Student: The target is the conjugal transfer protein TraD from Xanthomonadaceae.

Target sequence: MSKKKLLSERIKETEKHLLQLKAQEKLKVQKEKSRAAAAEKRQQFAQAWKLTREKDAHRKIQLGGIVIAVGADKLDPAELCGLLLTALRNLPADRLPALKEIGISYFEERKTARQTQ

Starting minibinder: GRPQFSLLARVILLALLPSGEEAEYWSRRFTEARTEEEFDRVLEEARRRYPSLRSEDGRVLLRAIRKLWRAWRREQ

A model of the two together, with the target as the first chain:
């Protein structure tokens, strides 16, 4: 009466357990992906902060290099600060293109002199 | 090539002098000074000619030019 009915019920129970195991595996994989994505975002933020600090340091080195290249490093820091504040306070905005031309010309002359050594 | 002092003095003088040509002329005059006495004569001549160099800001900038000139002459 019932061997066929008993087998079909066993098959259905096994299929339910398989679906439950597949759902558990899928949930575990999704949690691992979410944790990996969060870790990647943390790493991306850390790299962005490192790049910001490196860019700031490079900019400071470039500016200090300009001070040395023009010989203004012969002033102590307080004197250099006073010079820059006083000059900028008096400098008309329409003089900036002329200053840029002087600076470009000086760096080109300096570059050429070092290459001909 | 121009000495660093000459160009730096020229740039500083651009803040107070009426033109780039005048800044170049006076930077050259300061560069040509060989003694403190010669430098002081050029400085007083410039101060007589330009009211902007007689101001308090003018004194600050000219003092900086003198110190840079002394450092440069010491290296010559």
């Amino acid at each position: 009466m019932s061997k066929k009915k008993l087998l079909s019920e066993r098959i259905k129970e096994t299929e339910k357990h398989l679906l439950q195991l597949k759902a558990q595996e899928k949930l575990k994989v999704q949690k691992e992906k979410s944790r990996a994505a969060a870790a990647e975002k943390r790493q991306q933020f850390a790299q962005a902060w490192k790049l910001t600090r490196e860019k700031d340091a490079h900019r400071k080195i470039q500016l200090g290099g300009i001070v040395i290249a023009v010989g203004a490093d012969k002033l102590d820091p307080a004197e250099l600060c006073g010079l820059l504040l006083t000059a900028l306070r008096n400098l008309p905005a329409d003089r900036l293109p002329a200053l840029k031309e002087i600076g470009i010309s000086y760096f080109e002359e300096r570059k050429t002199a070092r290459q001909t050594q | 090539g121009r000495p660093q002092f000459s160009l730096l003095a020229r740039v500083i003088l651009l803040a107070l002098l009426p033109s780039g040509e005048e800044a170049e002329y006076w930077s050259r005059r300061f560069t040509e000074a060989r003694t403190e006495e010669e430098f002081d004569r050029v400085l007083e001549e410039a101060r007589r000619r330009y009211p902007s160099l007689r101001s308090e800001d003018g004194r600050v900038l000219l003092r900086a030019i003198r110190k840079l000139w002394r450092a440069w002459r010491r290296e010559q």

Tutor: Every structure and outcome here comes from computational prediction, with nothing measured in an assay.

Student: The first round is Q4F+K67A. Binder Gln4 hydrogen-bonds to target Tyr106 and the Ala69 backbone and touches Val70 and Gly71. Binder Lys67 meets target Leu75 and forms a salt bridge with Glu79. Is this variant predicted to bind less well than the starting design?

Tutor: Yes, weaker binding is predicted, so the start remains the running best. Phe4 touches target Val70, Gly71 and Lys74, while Ala67 hardly reaches its neighbors. Losing the hydrogen bonds, the salt bridge or both probably explains it.

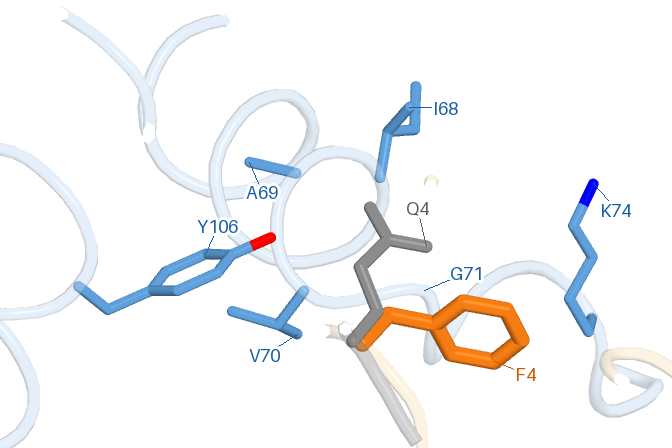
Q4F near target Ala69, Val70, Gly71 and Tyr106, with the old side chain gray, the new one orange and target residues blue. Dashes in these pictures mark polar contacts in a single prediction; some don't hold up in repeat predictions, and the text doesn't count them.

Student: Ala15, in the binder's first helix, rests against target Ala87. If A15Y went in, would the complex be more or less stable?

Tutor: Much less stable, by prediction, and the binder cannot be placed reliably. A tyrosine ring may not fit in a space that suits a methyl group.

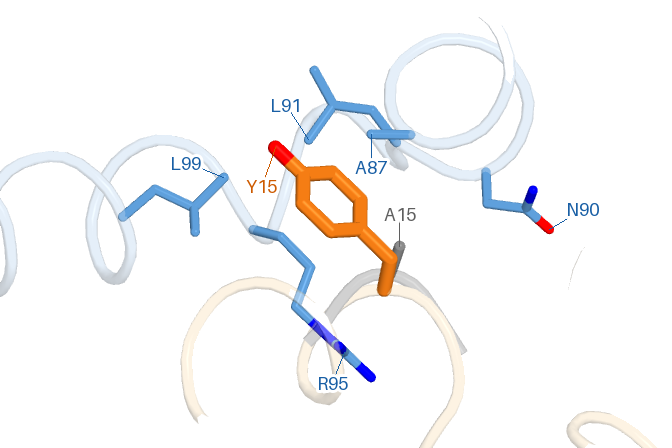
A15Y among target Ala87, Asn90, Leu91 and Leu99.

Student: In the binder's fourth helix, Asp57 touches target Thr86, pairs with Arg89 and hydrogen-bonds to Asn90. Binder Glu75 pairs with target Lys74. Summarise the binding consequence of D57T+E75D.

Tutor: Greatly reduced binding is predicted, with no dependable structure. Threonine removes one negative charge and aspartate shortens the reach of the other, so either salt bridge could suffer.

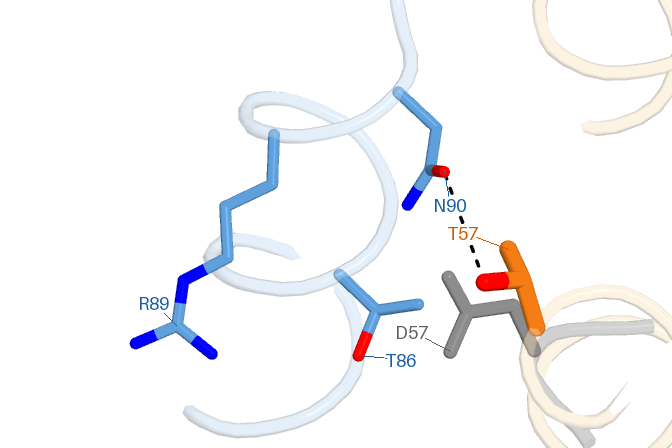
D57T beside target Thr86, Arg89 and Asn90.

Student: Binder Ala71 touches target Lys74. Would A71I be expected to bind less well than the running best?

Tutor: No, comparable binding is expected, and the edit is not kept. Ile71 meets the same lysine, so its extra bulk seems tolerated without finding a new partner.

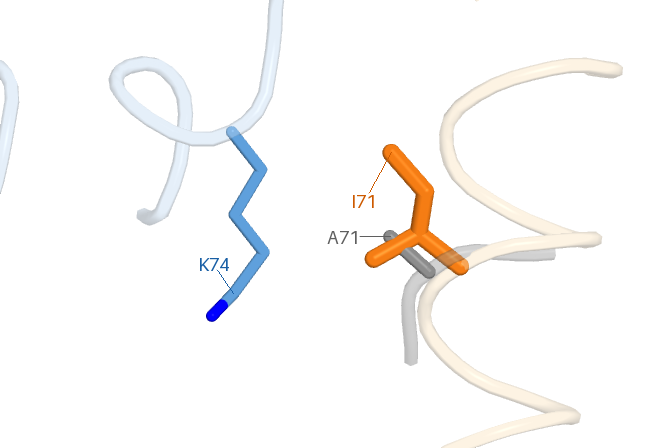
A71I next to target Lys74.

Student: Binder Arg10 lies against target Ile102, and binder Pro18 hydrogen-bonds through its backbone to target Arg95. Would R10N+P18R make the complex more or less stable?

Tutor: About equally stable in the prediction, so neither edit stays. Asn10 loses steady contact, suggesting that the old one matters little. Arg18 retains the hydrogen bond, which needs no particular side chain.

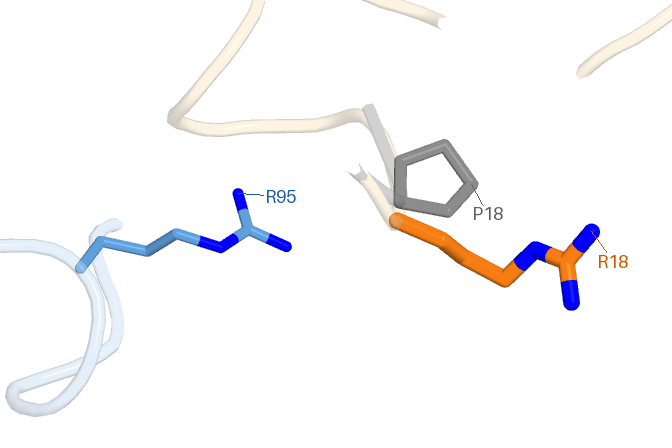
P18R beside target Arg95.

Student: Binder Leu8 sits against target Val70 and Ala72, and binder Leu68 against target Leu75. What is the binding consequence of L8Y+L68M?

Tutor: Sharply reduced predicted binding, with the binder's placement uncertain. Tyrosine may be too large or polar for that small hydrophobic site, though methionine could contribute.

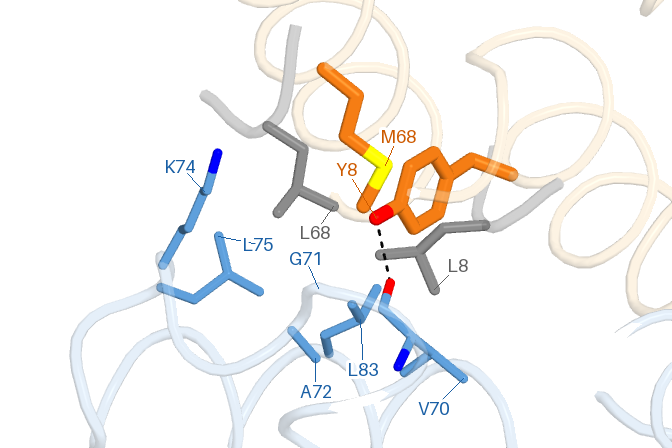
L8Y+L68M with target Val70, Ala72, Leu75 and Leu83.

Student: Binder Gly1 has no lasting contact, while binder Leu7 touches target Ile102 and Tyr106. Is G1S+L7F predicted to bind less well?

Tutor: No, better binding is predicted, and this becomes the running best. Phe7 lies across target Ser105, Tyr106 and Glu109, and Ser1 grazes that glutamate. Binder Arg2 gains a hydrogen bond to target Ser105 and a salt bridge with Glu109. The broad ring plausibly covers this helix better, although the edits are not tested separately.

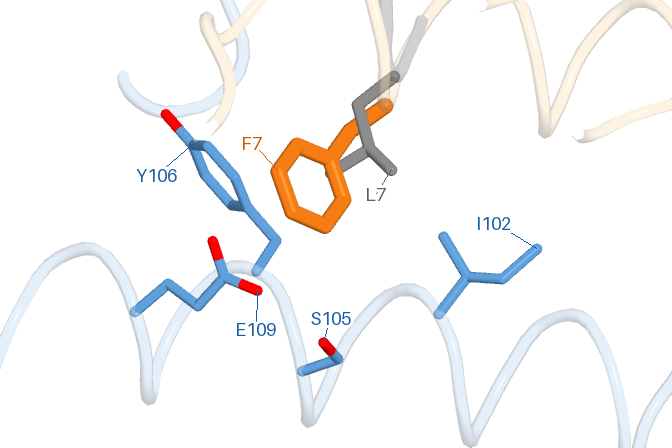
L7F against target Ile102, Ser105, Tyr106 and Glu109.

Student: Binder Asp57 still engages target Thr86, Arg89 and Asn90. If D57Q went in, would the complex be more or less stable?

Tutor: Far less stable, as modelled, with no trustworthy arrangement of the chains. This single edit shows that the position matters. Glutamine is longer and neutral, so the site probably depends on aspartate's charge, its short reach or both.

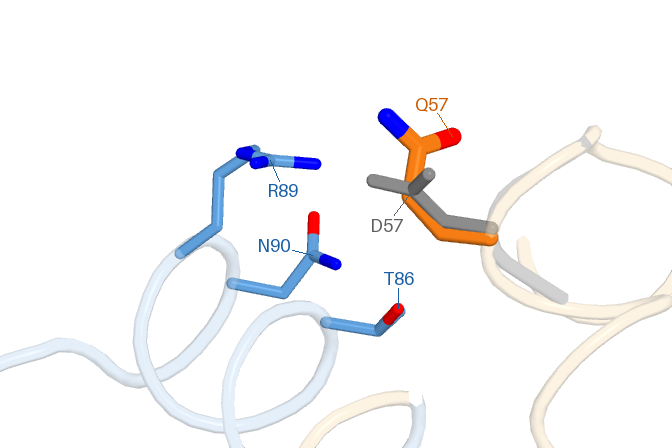
D57Q near target Thr86, Arg89 and Asn90.

Student: Binder Arg2 bonds with target Ser105 and Glu109, and binder Leu8 now touches target Val70 and Gly71. Summarise the binding consequence of R2K+L8Y.

Tutor: Much reduced binding is expected, and the complex is too uncertain to read contacts from. Both designs containing Tyr8 fare badly, which casts suspicion on it, but each carries another edit.

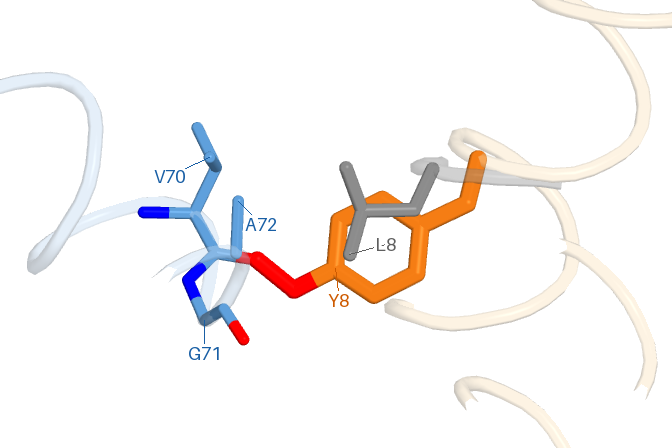
L8Y beside target Val70, Gly71 and Ala72.

Student: Binder Pro3 has no consistent partner on the target. Would P3L be expected to bind less well than the running best?

Tutor: No, better binding is expected, and P3L is carried forward. Leu3 reaches target Tyr106, Glu109 and Arg110. Packing against the ring and the carbon stems of the charged residues apparently outweighs the loss of binder Arg2's hydrogen bond and salt bridge.

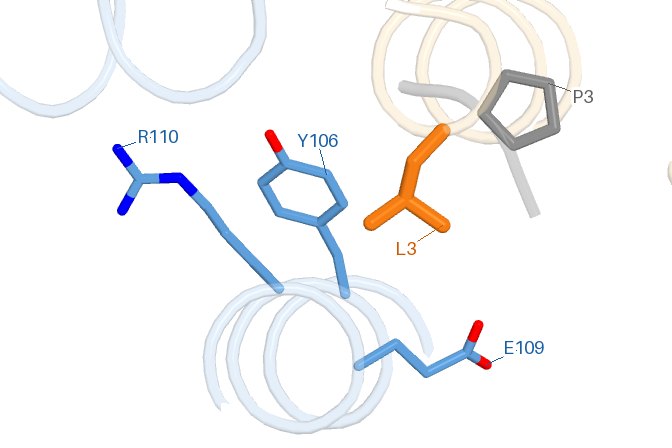
P3L with target Tyr106, Glu109 and Arg110.

Student: Binder Leu3 and Phe7 together now cover target Ile102, Ser105, Tyr106, Glu109 and Arg110. With L3A+F7H, would the complex be more or less stable?

Tutor: It is predicted to be much less stable. Ala3 retains only target Tyr106, and His7 only target Ile102 and Tyr106. Smaller, less hydrophobic side chains probably leave too much of this helix uncovered.

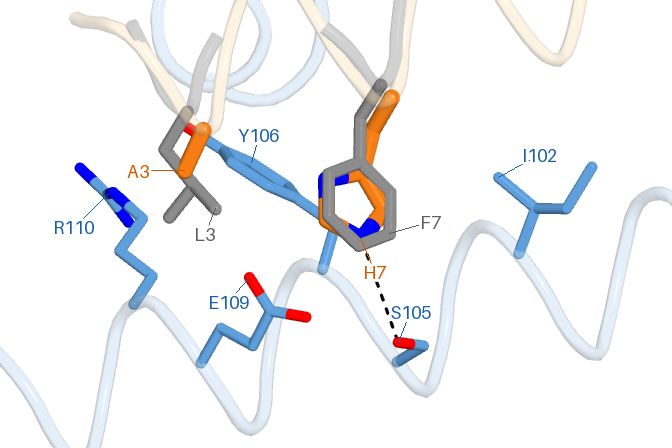
L3A+F7H along target Ile102, Ser105, Tyr106, Glu109 and Arg110.

Student: Binder Leu3 touches target Tyr106, Glu109 and Arg110, and binder Leu17's backbone hydrogen-bonds to target Arg95. What does L3F+L17I mean for binding?

Tutor: Reduced binding is predicted. Phe3 keeps the same partners, but Ile17 loses the bond, and binder Val11 and Leu14 come away from target Leu99. The branched isoleucine may disturb the loop and nearby packing, though Phe3 cannot be cleared.

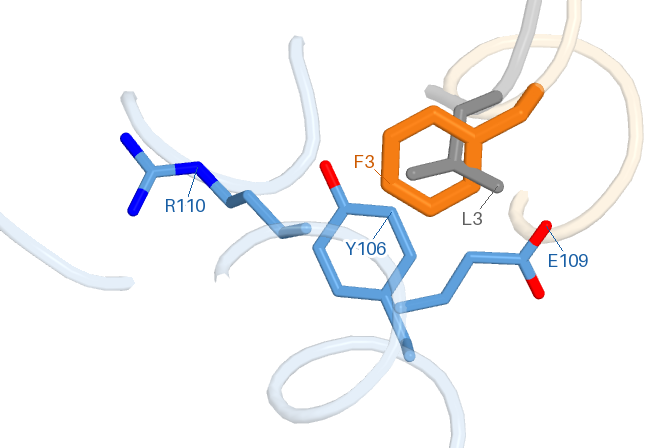
L3F against target Tyr106, Glu109 and Arg110.

Student: Binder Phe7 covers the patch around target Tyr106. Binder Leu14 touches target Arg95 and Leu99, with a backbone hydrogen bond to the arginine. Is F7A+L14D predicted to bind less well?

Tutor: Yes, far weaker binding is predicted. Asp14 adds a salt bridge with target Arg95, while Ala7 keeps only target Tyr106. The new charge pair seemingly cannot repay the hydrophobic surface given up at the two positions.

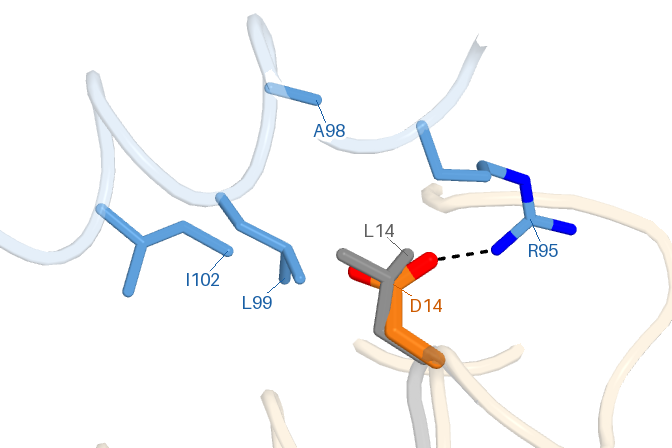
L14D among target Arg95, Ala98, Leu99 and Ile102.

Student: Ser19, in a binder loop, just brushes target Arg95. If S19T went in, would the complex be more or less stable?

Tutor: About equally stable, as computed, so serine stays. Thr19 makes no sustained contact, and the position probably lies too near the edge for an extra methyl to matter.

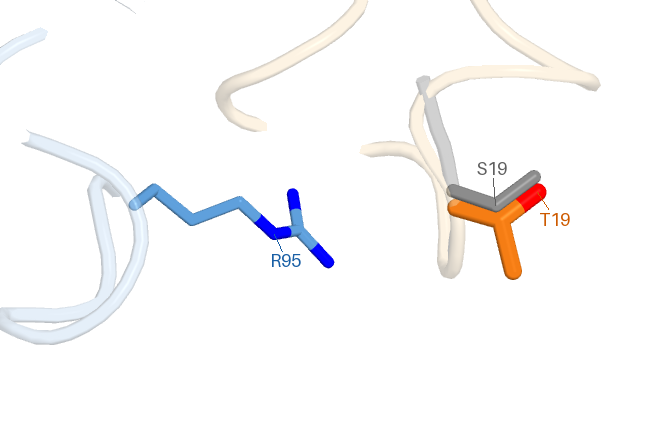
S19T near target Arg95.

Student: Binder Leu8 rests on target Val70 and Ala72. Summarise the binding consequence of L8F.

Tutor: Greatly reduced predicted binding. Phe8 trades those partners for target Leu83, and binder Ala15 loses target Ala87. Phenylalanine lacks tyrosine's hydroxyl, so ring size and shape are the likelier problem common to both replacements.

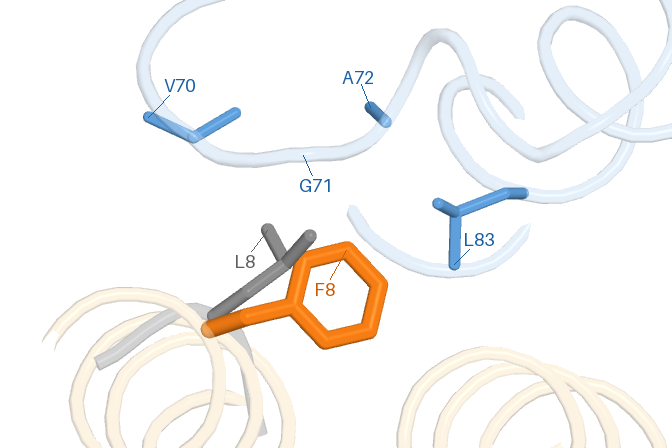
L8F with target Val70, Gly71, Ala72 and Leu83.

Student: Binder Arg10 touches target Ile102, and binder Leu61 sits on target Thr86 and Ala87. Would R10L+L61S be expected to bind less well?

Tutor: Yes, much weaker binding is expected. Leu10 holds no contact, and Ser61 only skims target Leu83 and Thr86. Since replacing Arg10 is tolerated in an earlier round, the likelier cause is putting small, polar serine in a hydrophobic packing position.

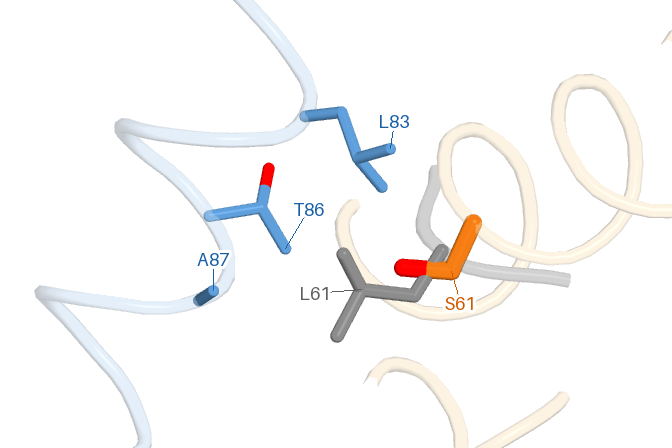
L61S beside target Leu83, Thr86 and Ala87.

Student: Binder Val11 contacts target Leu99 and Ile102, and binder Leu16 contacts target Asn90. Would V11A+L16I make the complex more or less stable?

Tutor: More stable, by prediction, and both edits join the running best. Ala11 and Ile16 scarcely reach the old partners, so their own contacts do not explain it. Elsewhere, binder Leu14, Ala15 and Ala64 gain target Ala98, Leu91 and Leu83 respectively, while binder Gln4 loses target Gly71 and binder Phe7 loses target Ile102. The helices may settle into a better overall fit, through either edit or both.

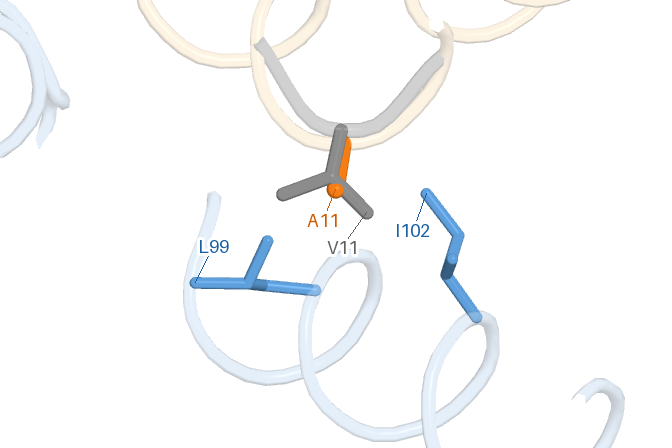
V11A next to target Leu99 and Ile102.

Student: Binder Ile12 meets target Leu83, and binder Leu61 still meets target Thr86 and Ala87. What is the binding consequence of I12L+L61A?

Tutor: Sharply reduced binding is expected. Leu12 keeps its partner, but Ala61 loses both of its own and merely grazes target Leu83. Shortening residue 61 again may leave a gap, although neither round isolates that change.

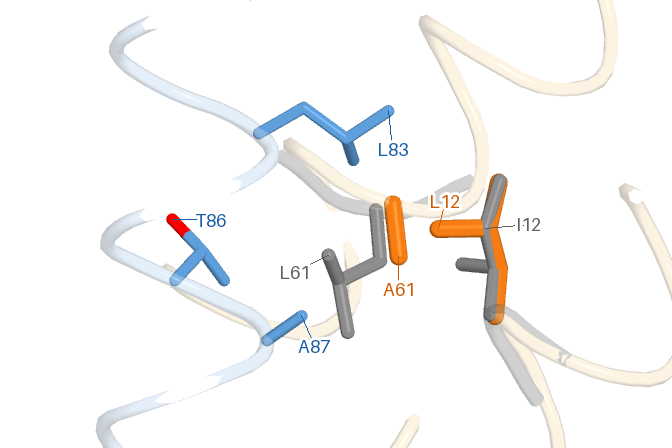
I12L+L61A with target Leu83, Thr86 and Ala87.

Student: Binder Gln4 hydrogen-bonds to the target's Ala69 backbone and touches Val70 and Tyr106. Binder Leu14 lies against target Arg95, Ala98 and Leu99. Is Q4L+L14H predicted to bind less well?

Tutor: Yes, far weaker binding is predicted. Leu4 keeps the packing without the hydrogen bond. His14 retains the backbone bond to target Arg95 but now rests on Leu99 and Ile102, and binder Leu3 loses its packing. A missing polar anchor or a more polar residue 14 could shift the first helix.

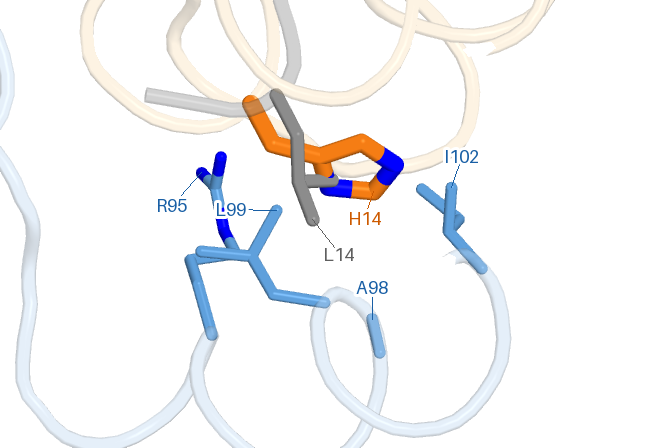
L14H among target Arg95, Ala98, Leu99 and Ile102.

Student: Which design is best overall?

Tutor: The one carrying G1S+P3L+L7F+V11A+L16I. Its predicted binding is far better than the start's, and its interface is modelled with confidence.

Final sequence: SRLQFSFLARAILLAILPSGEEAEYWSRRFTEARTEEEFDRVLEEARRRYPSLRSEDGRVLLRAIRKLWRAWRREQ

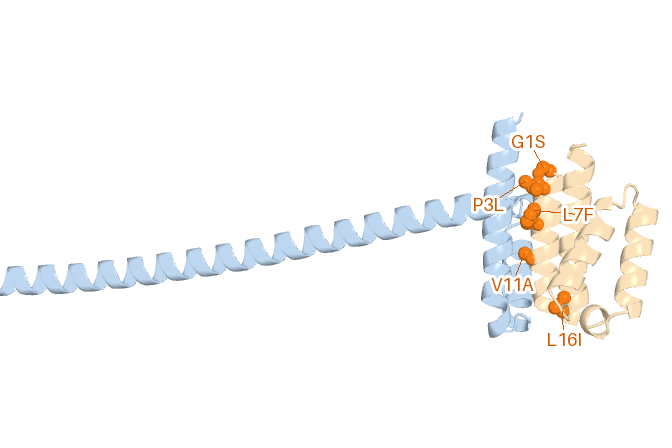
The final complex, with the target pale blue, the binder pale orange and side chains that differ from the start as orange spheres.

Student: What does this target want from a binder?

Tutor: The predictions favor substantial hydrophobic side chains early in the binder's first helix, with Leu3 and Phe7 around target Tyr106 and Glu109. They also favor keeping binder Gln4 for the target's Ala69 backbone, binder Leu8 for target Val70 and Ala72, and binder Leu14 for target Leu99. Small alanine suits position 15, and also position 11 when paired with Ile16. The following loop offers backbone hydrogen bonds to target Arg95.

On the fourth helix, they favor a short acidic Asp57 facing target Arg89 and Asn90, and a full-sized hydrophobic Leu61 against target Thr86 and Ala87. The salt bridges from binder Lys67 and Glu75 look worth preserving, though that evidence, as for Gln4, Phe7, Leu14 and Leu61, comes from paired edits.

The predictions argue most directly against aromatic rings at binder positions 8 and 15 and a neutral residue at 57. Less directly, they discourage shrinking 3, 7 or 61, or making 14 polar. The edits at 18, 19 and 71 make little difference, so added bulk appears to help only where the target offers both room and a surface to cover.